# Fitting a nanobody to a surface of strands and mixed charges

A binding site made mostly of β-strands poses two chemical problems: exposed backbone groups need hydrogen-bond partners, and neighbouring side chains can demand very different company. On this target, a Tat pathway signal sequence domain protein from a Rhodobiaceae bacterium, nonpolar leucine and phenylalanine lie among charged arginine, aspartate and glutamate.

Target sequence: MTRAYAFSQRLLRSCCVWLALAGVQNSASAGERQLAIELNAAQAVETGCRVSFLIRNAMESEIGAAVFEVAVIGKDGRVSALIRLDFGRLPKNKSRVRQFDLAGKGCGDVGRILLNDVAECSGDGLTPDVCLDALAVSARGDIAFDL

Starting nanobody: EVQLLESGGGLVQAGDSLRLSCAASGRTVSINDMGWFRQAPGKEREFVAAINWSGGSTYYADSVKGRFTISRDNAKNTVYLQMNSLKPEDTAIYYCAASSYLTLRGPPPENKYDYWGQGTQVTVSS

Predicted complex (target, then binder):
Amino acid sequence: MTRAYAFSQRLLRSCCVWLALAGVQNSASAGERQLAIELNAAQAVETGCRVSFLIRNAMESEIGAAVFEVAVIGKDGRVSALIRLDFGRLPKNKSRVRQFDLAGKGCGDVGRILLNDVAECSGDGLTPDVCLDALAVSARGDIAFDL
Amino acid sequence: EVQLLESGGGLVQAGDSLRLSCAASGRTVSINDMGWFRQAPGKEREFVAAINWSGGSTYYADSVKGRFTISRDNAKNTVYLQMNSLKPEDTAIYYCAASSYLTLRGPPPENKYDYWGQGTQVTVSS
């Protein structure tokens, strides 16, 4: 009985250690190659809705040209615009704020911004598909921002 | 597919005014900026004016500031170029152009204008 008890504890401790290491490695890998974009603020202006994005390029290279196609979706669920946001050059390991004035009515009419596609993502080892796979999007406030 | 149709060109005297129109049709949800470019004989095409589709921001080449005004009518999907105090050097083919790009500063560069009209001739005689 004493030997079987000790054997059971060794097996349980070994299984937990392996599961924990696998979990930690997955989280670390996800964080190292990331193009993080947060819809940080939305402000009504005379010309429409001024949206502020906080973007961090944690990819392996500088992005020489970053252009994302977005769908602006009203609270009525209709697509009101399908446009390309030109973020320009994004240096490696640097956060930037980019602001855009969205066409149409004010921020109260915008329900959701869908990041529909990556139109341009240039740099060493970068393609639109590579950048699309690395996107991590989030939002603050009332306007949804998702993939 | 966005289609642009210019109108309003013609022959005028120096000091006269002229108003150009550009009507957009098709997938207009893809338009973010509209603008005017011009090309004089033997010269490179040059920027004249642009307007954000929401109507908030307007931009002008230095050579036309204070004389030209760009405006829009969103209900008609139409952009206008009011050209006052015309000079012989304003003689050119004027092209309407539209872009799906929203840039950080100013209008999109010329190579980011996705859609172009056929052009309309403006001739300003002395």
């Amino acid at each position: 009985m004493t030997r079987a008890y000790a054997f059971s504890q060794r097996l349980l401790r070994s299984c937990c250690v392996w599961l924990a290491l696998a979990g930690v490695q997955n989280s670390a890998s996800a964080g190292e190659r990331q193009l993080a974009i947060e819809l940080n603020a939305a402000q009504a202006v005379e010309t429409g809705c001024r949206v502020s994005f906080l973007i961090r390029n944690a990819m392996e290279s500088e992005i020489g040209a970053a252009v994302f196609e977005v769908a602006v979706i009203g609270k009525d669920g209709r697509v009101s615009a399908l446009i390309r946001l030109d973020f320009g050059r994004l240096p490696k390991n640097k956060s930037r704020v980019r602001q855009f004035d969205l066409a149409g009515k004010g921020c109260g009419d915008v329900g959701r911004i869908l990041l529909n596609d990556v139109a341009e993502c240039s740099g060493d080892g970068l393609t639109p598909d590579v950048c699309l796979d690395a996107l991590a999007v989030s939002a603050r406030g009332d306007i949804a921002f998702d993939l | 597919e966005v289609q642009l149709l210019e109108s309003g060109g013609g022959l005028v005297q120096a000091g006269d005014s002229l108003r150009l129109s550009c009507a957009a049709s098709g997938r207009t949800v893809s338009i973010n900026d509209m603008g005017w470019f011009r090309q004089a004989p033997g010269k490179e095409r040059e920027f004249v004016a642009a307007i954000n589709w929401s109507g908030g921001s307007t931009y002008y080449a230095d050579s036309v500031k204070g004389r030209f005004t760009i405006s829009r009518d969103n209900a008609k999907n139409t952009v206008y170029l009011q050209m006052n105090s015309l000079k012989p050097e304003d003689t050119a083919i004027y092209y309407c152009a539209a872009s799906s790009y929203l840039t950080l500063r100013g209008p999109p560069p010329e190579n980011k204008y996705d859609y172009w009209g056929q052009g309309t001739q403006v001739t300003v005689s002395s």

All structures and all effects on binding described here were computed, not measured. Numbering is sequential along each chain rather than by an antibody scheme. Each step mutated the template, meaning the best design up to that point, and was compared with it. Mutations are always in the nanobody, whose binding loops are CDR1, CDR2 and CDR3.

## Step 1: Leu102→Glu

Leu102, in CDR3, made backbone hydrogen bonds with target Arg84 and Asp86 and rested against target Leu85 and Phe100. The predicted effect of glutamate was negative. The same contacts persisted, so the likely cost was placing a charge against nonpolar side chains, near the target's aspartates.

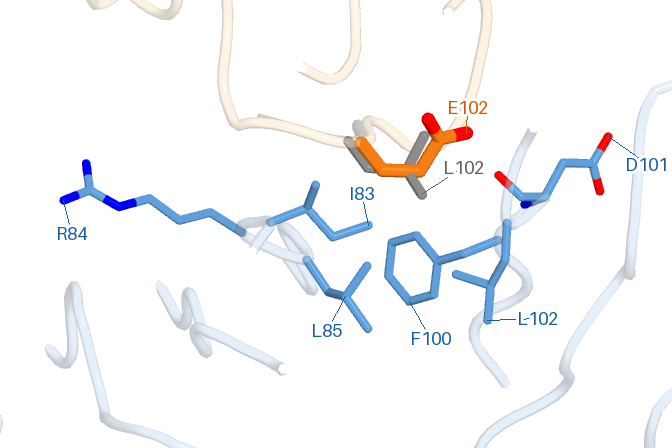
Leu102→Glu near target Leu85 and Phe100, with the old side chain gray, the new one orange and target residues blue. Throughout, dashed lines are the polar contacts of just the one model drawn; the text goes by what most predictions agree on, which may be fewer bonds.

## Step 2: Lys112→Tyr

Lys112, in CDR3, formed a salt bridge with target Glu120. The tyrosine variant underperformed in silico. It hydrogen-bonded to target Asp86 instead, apparently a poor trade for a pair of opposite charges.

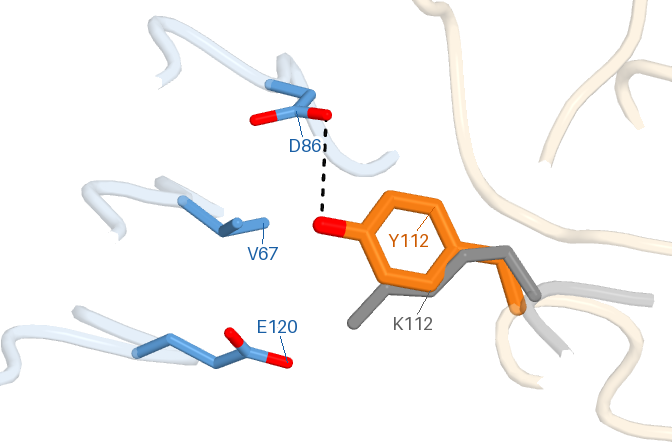
Lys112→Tyr with target Val67, Asp86 and Glu120.

## Step 3: Ser100→Leu

The backbone of CDR3's Ser100 was hydrogen-bonded to that of target Arg84. Leucine was expected to hurt badly. No reliable binding arrangement emerged, perhaps because a larger side chain did not fit where the backbones met.

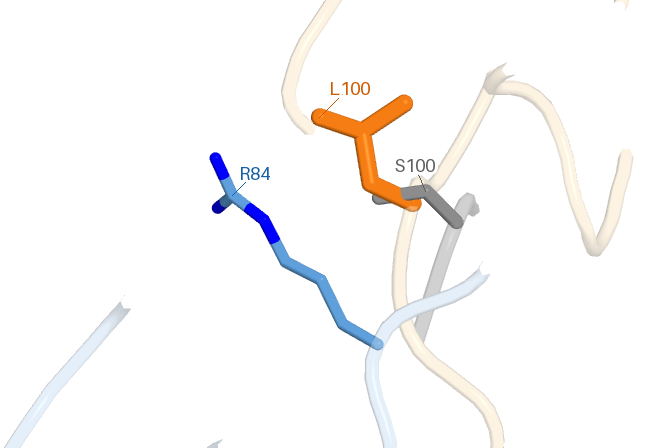
Ser100→Leu beside target Arg84.

## Step 4: Thr103→Ser

Thr103, in CDR3, only grazed target Asp86. Serine had a negative predicted effect and kept no consistent contact. The missing methyl group may have supplied a little packing or steadied the loop.

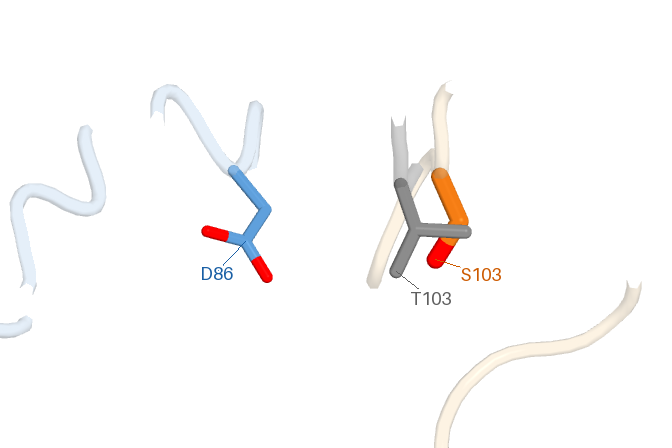
Thr103→Ser beside target Asp86.

## Step 5: Ser100→Thr

Threonine added one methyl group to Ser100, the backbone partner of target Arg84. This variant underperformed severely in silico and could not be placed with confidence. Since the hydroxyl was retained, bulk or branching was the likelier problem.

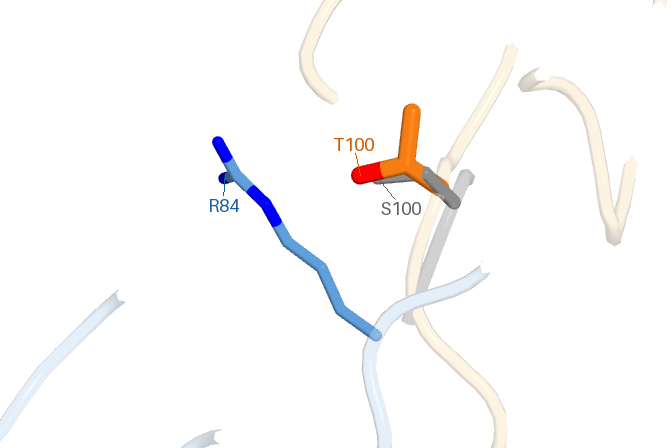
Ser100→Thr beside target Arg84.

## Step 6: Gly56→His

Gly56, in CDR2, had no lasting contact with the target. Histidine was expected to help and entered the template. Its ring lay against Thr47 in a target loop, probably adding contact surface where glycine offered none.

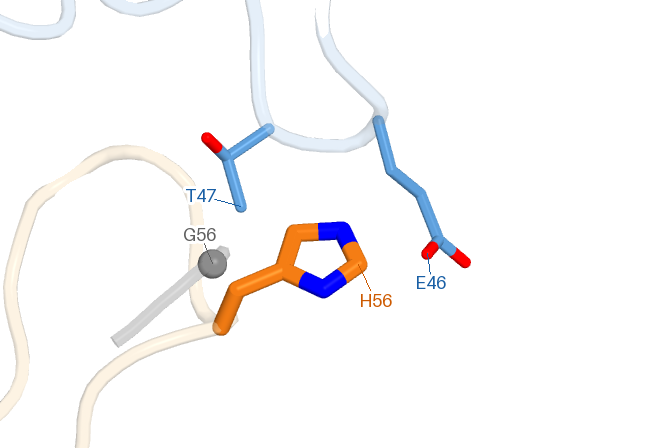
Gly56→His near target Glu46 and Thr47.

## Step 7: Ser54→Tyr

Ser54, also in CDR2, sat against target Ala103 in the starting design. With tyrosine, the predicted effect was strongly negative. The complex had no dependable model, which suggested too little room for a ring.

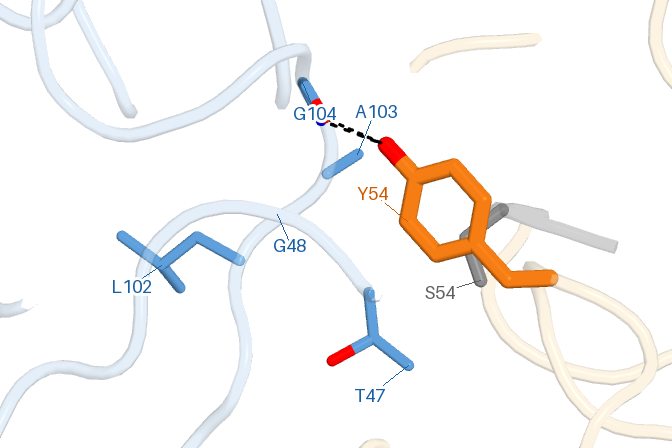
Ser54→Tyr near target Thr47, Ala103 and Gly104.

## Step 8: Leu102→Tyr

Leu102 still bonded to the backbone of target Arg84 and Asp86 and touched target Leu85 and Phe100. Tyrosine outperformed it in silico and was carried forward. It preserved those contacts and reached target Asp101, touching it and hydrogen-bonding to its backbone. Nanobody Leu104 meanwhile traded contact with target Phe100 for Asp86. An uncharged ring with a polar tip plausibly suited both the nonpolar patch and its rim.

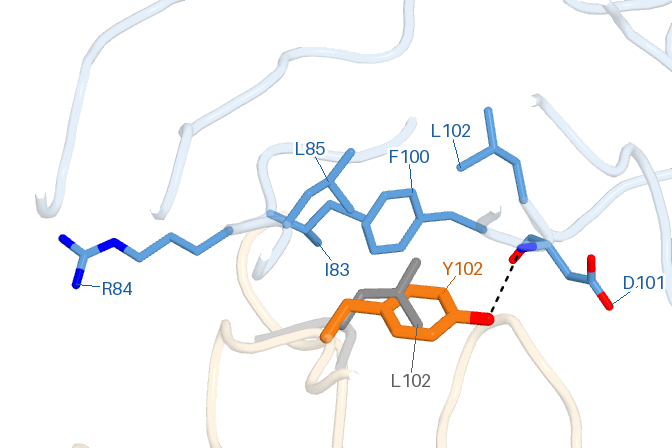
Leu102→Tyr near target Leu85, Phe100 and Asp101.

## Step 9: Val29→Leu

Val29, in CDR1, nestled against target Ser80 and Ala81 and made a backbone hydrogen bond with target Leu82. Leucine was expected to hurt considerably. Its binding geometry was uncertain, and the longer side chain may have pushed the backbones apart.

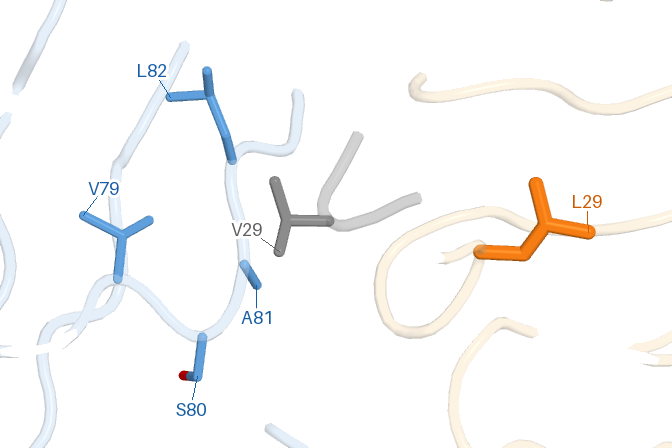
Val29→Leu overlaid on the template's pose, near target Ser80, Ala81 and Leu82.

## Step 10: Ser100→Trp

Tryptophan replaced Ser100 at its backbone pairing with target Arg84. The predicted effect was sharply negative, with no trustworthy model of the complex. Three larger residues had now fared alike, pointing to a size limit.

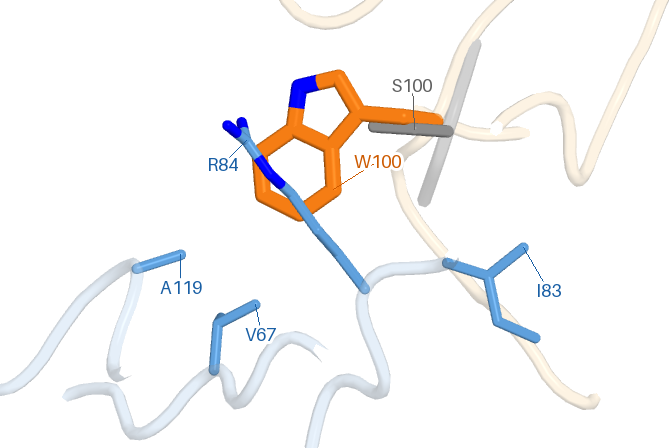
Ser100→Trp overlaid on the template's pose, near target Val67, Ile83 and Arg84.

## Step 11: Arg105→Gly

Arg105, in CDR3, made no sustained contact with the target. The glycine variant outperformed in silico and became the template. Gly105 made no steady contact either, but nanobody Leu104 returned from target Asp86 to Phe100, and nanobody Tyr101 lost its hydrogen bond to target Arg84. Glycine's flexibility may have let the loop settle, though the contacts alone did not explain the gain.

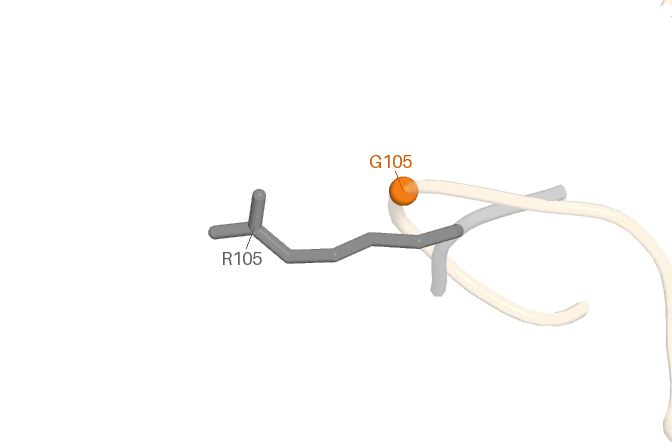
Arg105→Gly, with no target residue close enough to draw.

## Step 12: Val29→Leu

Leucine was tried on the Gly105 template in place of Val29, the neighbour of target Ser80, Ala81 and Leu82. It again underperformed by a wide margin in silico. No convincing bound position appeared, consistent with a local shape requirement that the CDR3 mutation had not relieved.

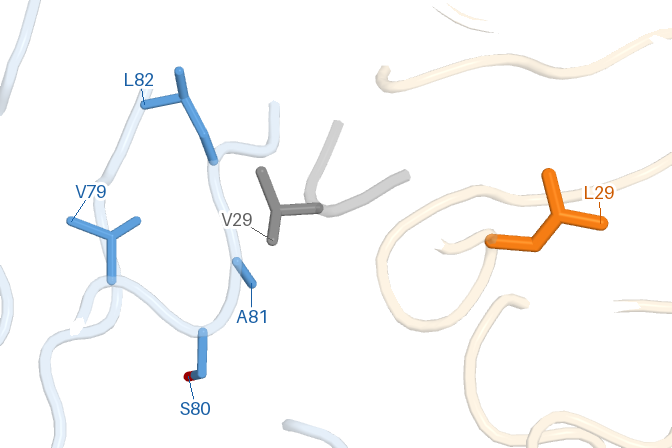
Val29→Leu overlaid on the template's pose, beside target Val79 through Leu82.

## Step 13: Tyr102→Leu

This mutation restored the original residue where Tyr102 engaged target Arg84, Leu85, Asp86, Phe100 and Asp101. It was expected to hurt greatly. Leucine lost the Asp101 contacts and the backbone bond to Asp86, although nanobody Tyr101 regained its bond to Arg84. With Gly105 present, the loop may have relied more heavily on tyrosine as an anchor.

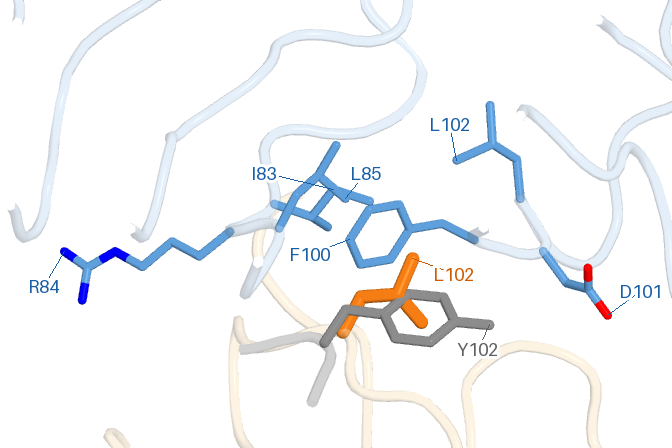
Tyr102→Leu near target Leu85, Phe100 and Asp101.

## Step 14: Tyr101→Arg

Tyr101, in CDR3, leaned on target Val67 and Arg84 and hydrogen-bonded to target Glu120. Arginine had a large negative predicted effect and left the docking unresolved. Although it could in principle pair with Glu120, it lacked the ring and may have been repelled by Arg84.

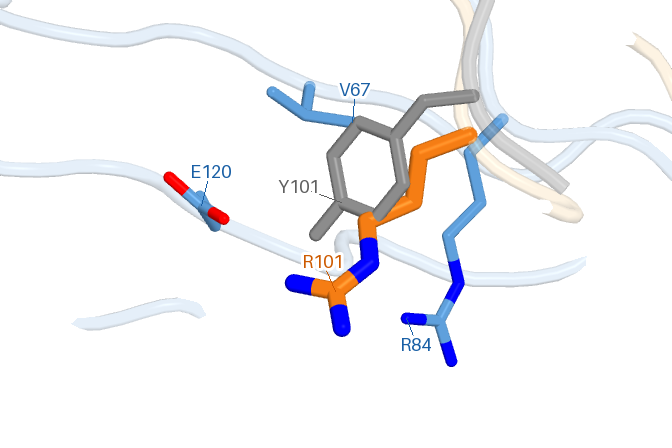
Tyr101→Arg overlaid on the template's pose, with target Val67, Arg84 and Glu120.

## Step 15: Tyr101→Trp

Tryptophan offered a different ring in place of Tyr101, among target Val67, Arg84 and Glu120. The variant heavily underperformed in silico, without a credible bound structure. Aromatic character alone seemed insufficient, and tyrosine's size and hydroxyl probably both mattered.

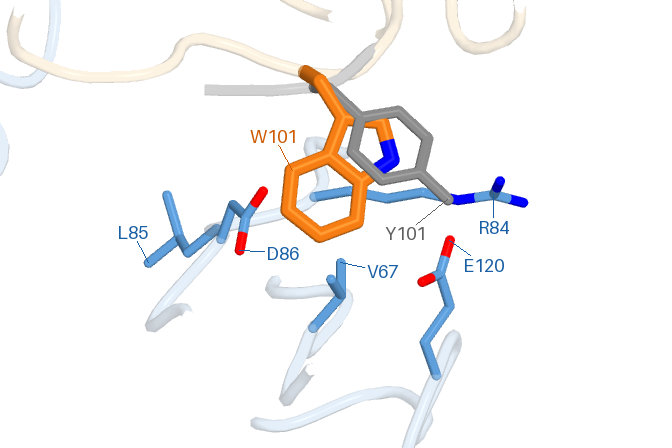
Tyr101→Trp overlaid on the template's pose, near target Val67, Arg84 and Glu120.

## Step 16: Leu104→Phe

Leu104, in CDR3, lay against target Arg98 and Phe100. Phenylalanine was expected to hurt. It touched target Gln99 instead, suggesting that the flat ring could not occupy leucine's niche.

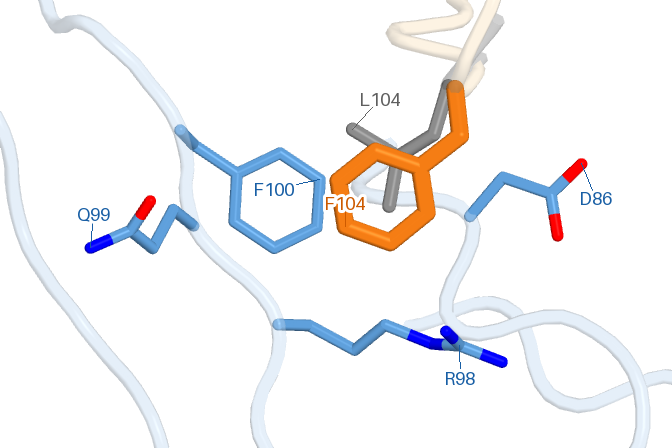
Leu104→Phe near target Arg98, Gln99 and Phe100.

## Step 17: Met34→Val

Met34, in CDR1, had no persistent target contact. The predicted effect of valine was positive, and it was kept. Val34 also stayed clear of the target, so direct contacts gave no explanation. This position usually faces a nanobody's core, where repacking might have adjusted the loops.

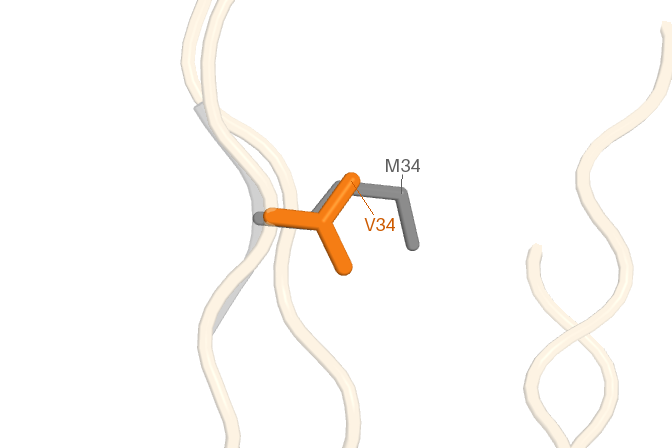
Met34→Val, with no target residue near enough to show.

## The resulting design

The best design combined Met34→Val, Gly56→His, Leu102→Tyr and Arg105→Gly. It far outperformed the starting nanobody in silico, and its interface was predicted with confidence.

Final sequence: EVQLLESGGGLVQAGDSLRLSCAASGRTVSINDVGWFRQAPGKEREFVAAINWSGHSTYYADSVKGRFTISRDNAKNTVYLQMNSLKPEDTAIYYCAASSYYTLGGPPPENKYDYWGQGTQVTVSS

In this model, His56 hydrogen-bonded to target Thr47 and Asp101, Asn32 touched target Ile83, and Thr103 rested on target Asp86. Ser54's contact with target Ala103 was no longer seen.

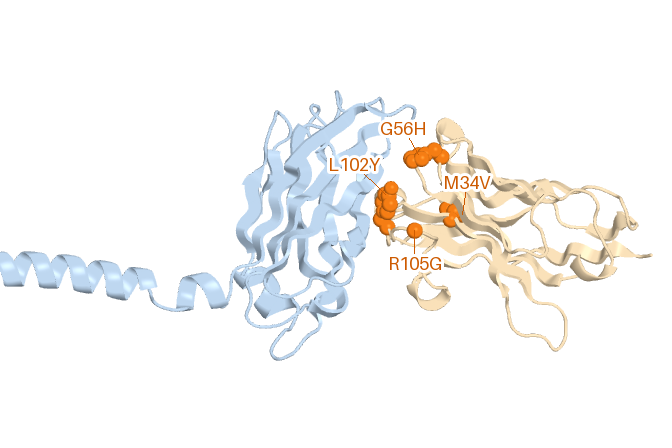
The final complex, with the target pale blue, the nanobody pale orange and side chains that differ from the start as orange spheres.

## What this target wants from a binder

The predictions favored backbone pairing along target Leu82, Arg84 and Asp86, carried by nanobody positions 29, 100 and 102. They called for compact side chains at the first two, valine and serine. At 102 they preferred tyrosine, which covered target Leu85 and Phe100 while reaching Asp101.

Around that core, they favored Tyr101 and a positive Lys112 facing target Glu120, Leu104 against target Arg98 and Phe100, Thr103 beside target Asp86, and His56 at target Thr47. Gly105 and Val34 appeared to contribute indirectly.

The predictions argued against extra bulk at nanobody positions 29, 54, 100 and 104, a negative charge at 102, trimming Thr103 to serine, replacing Tyr101 with arginine or tryptophan, and giving up the Lys112 salt bridge.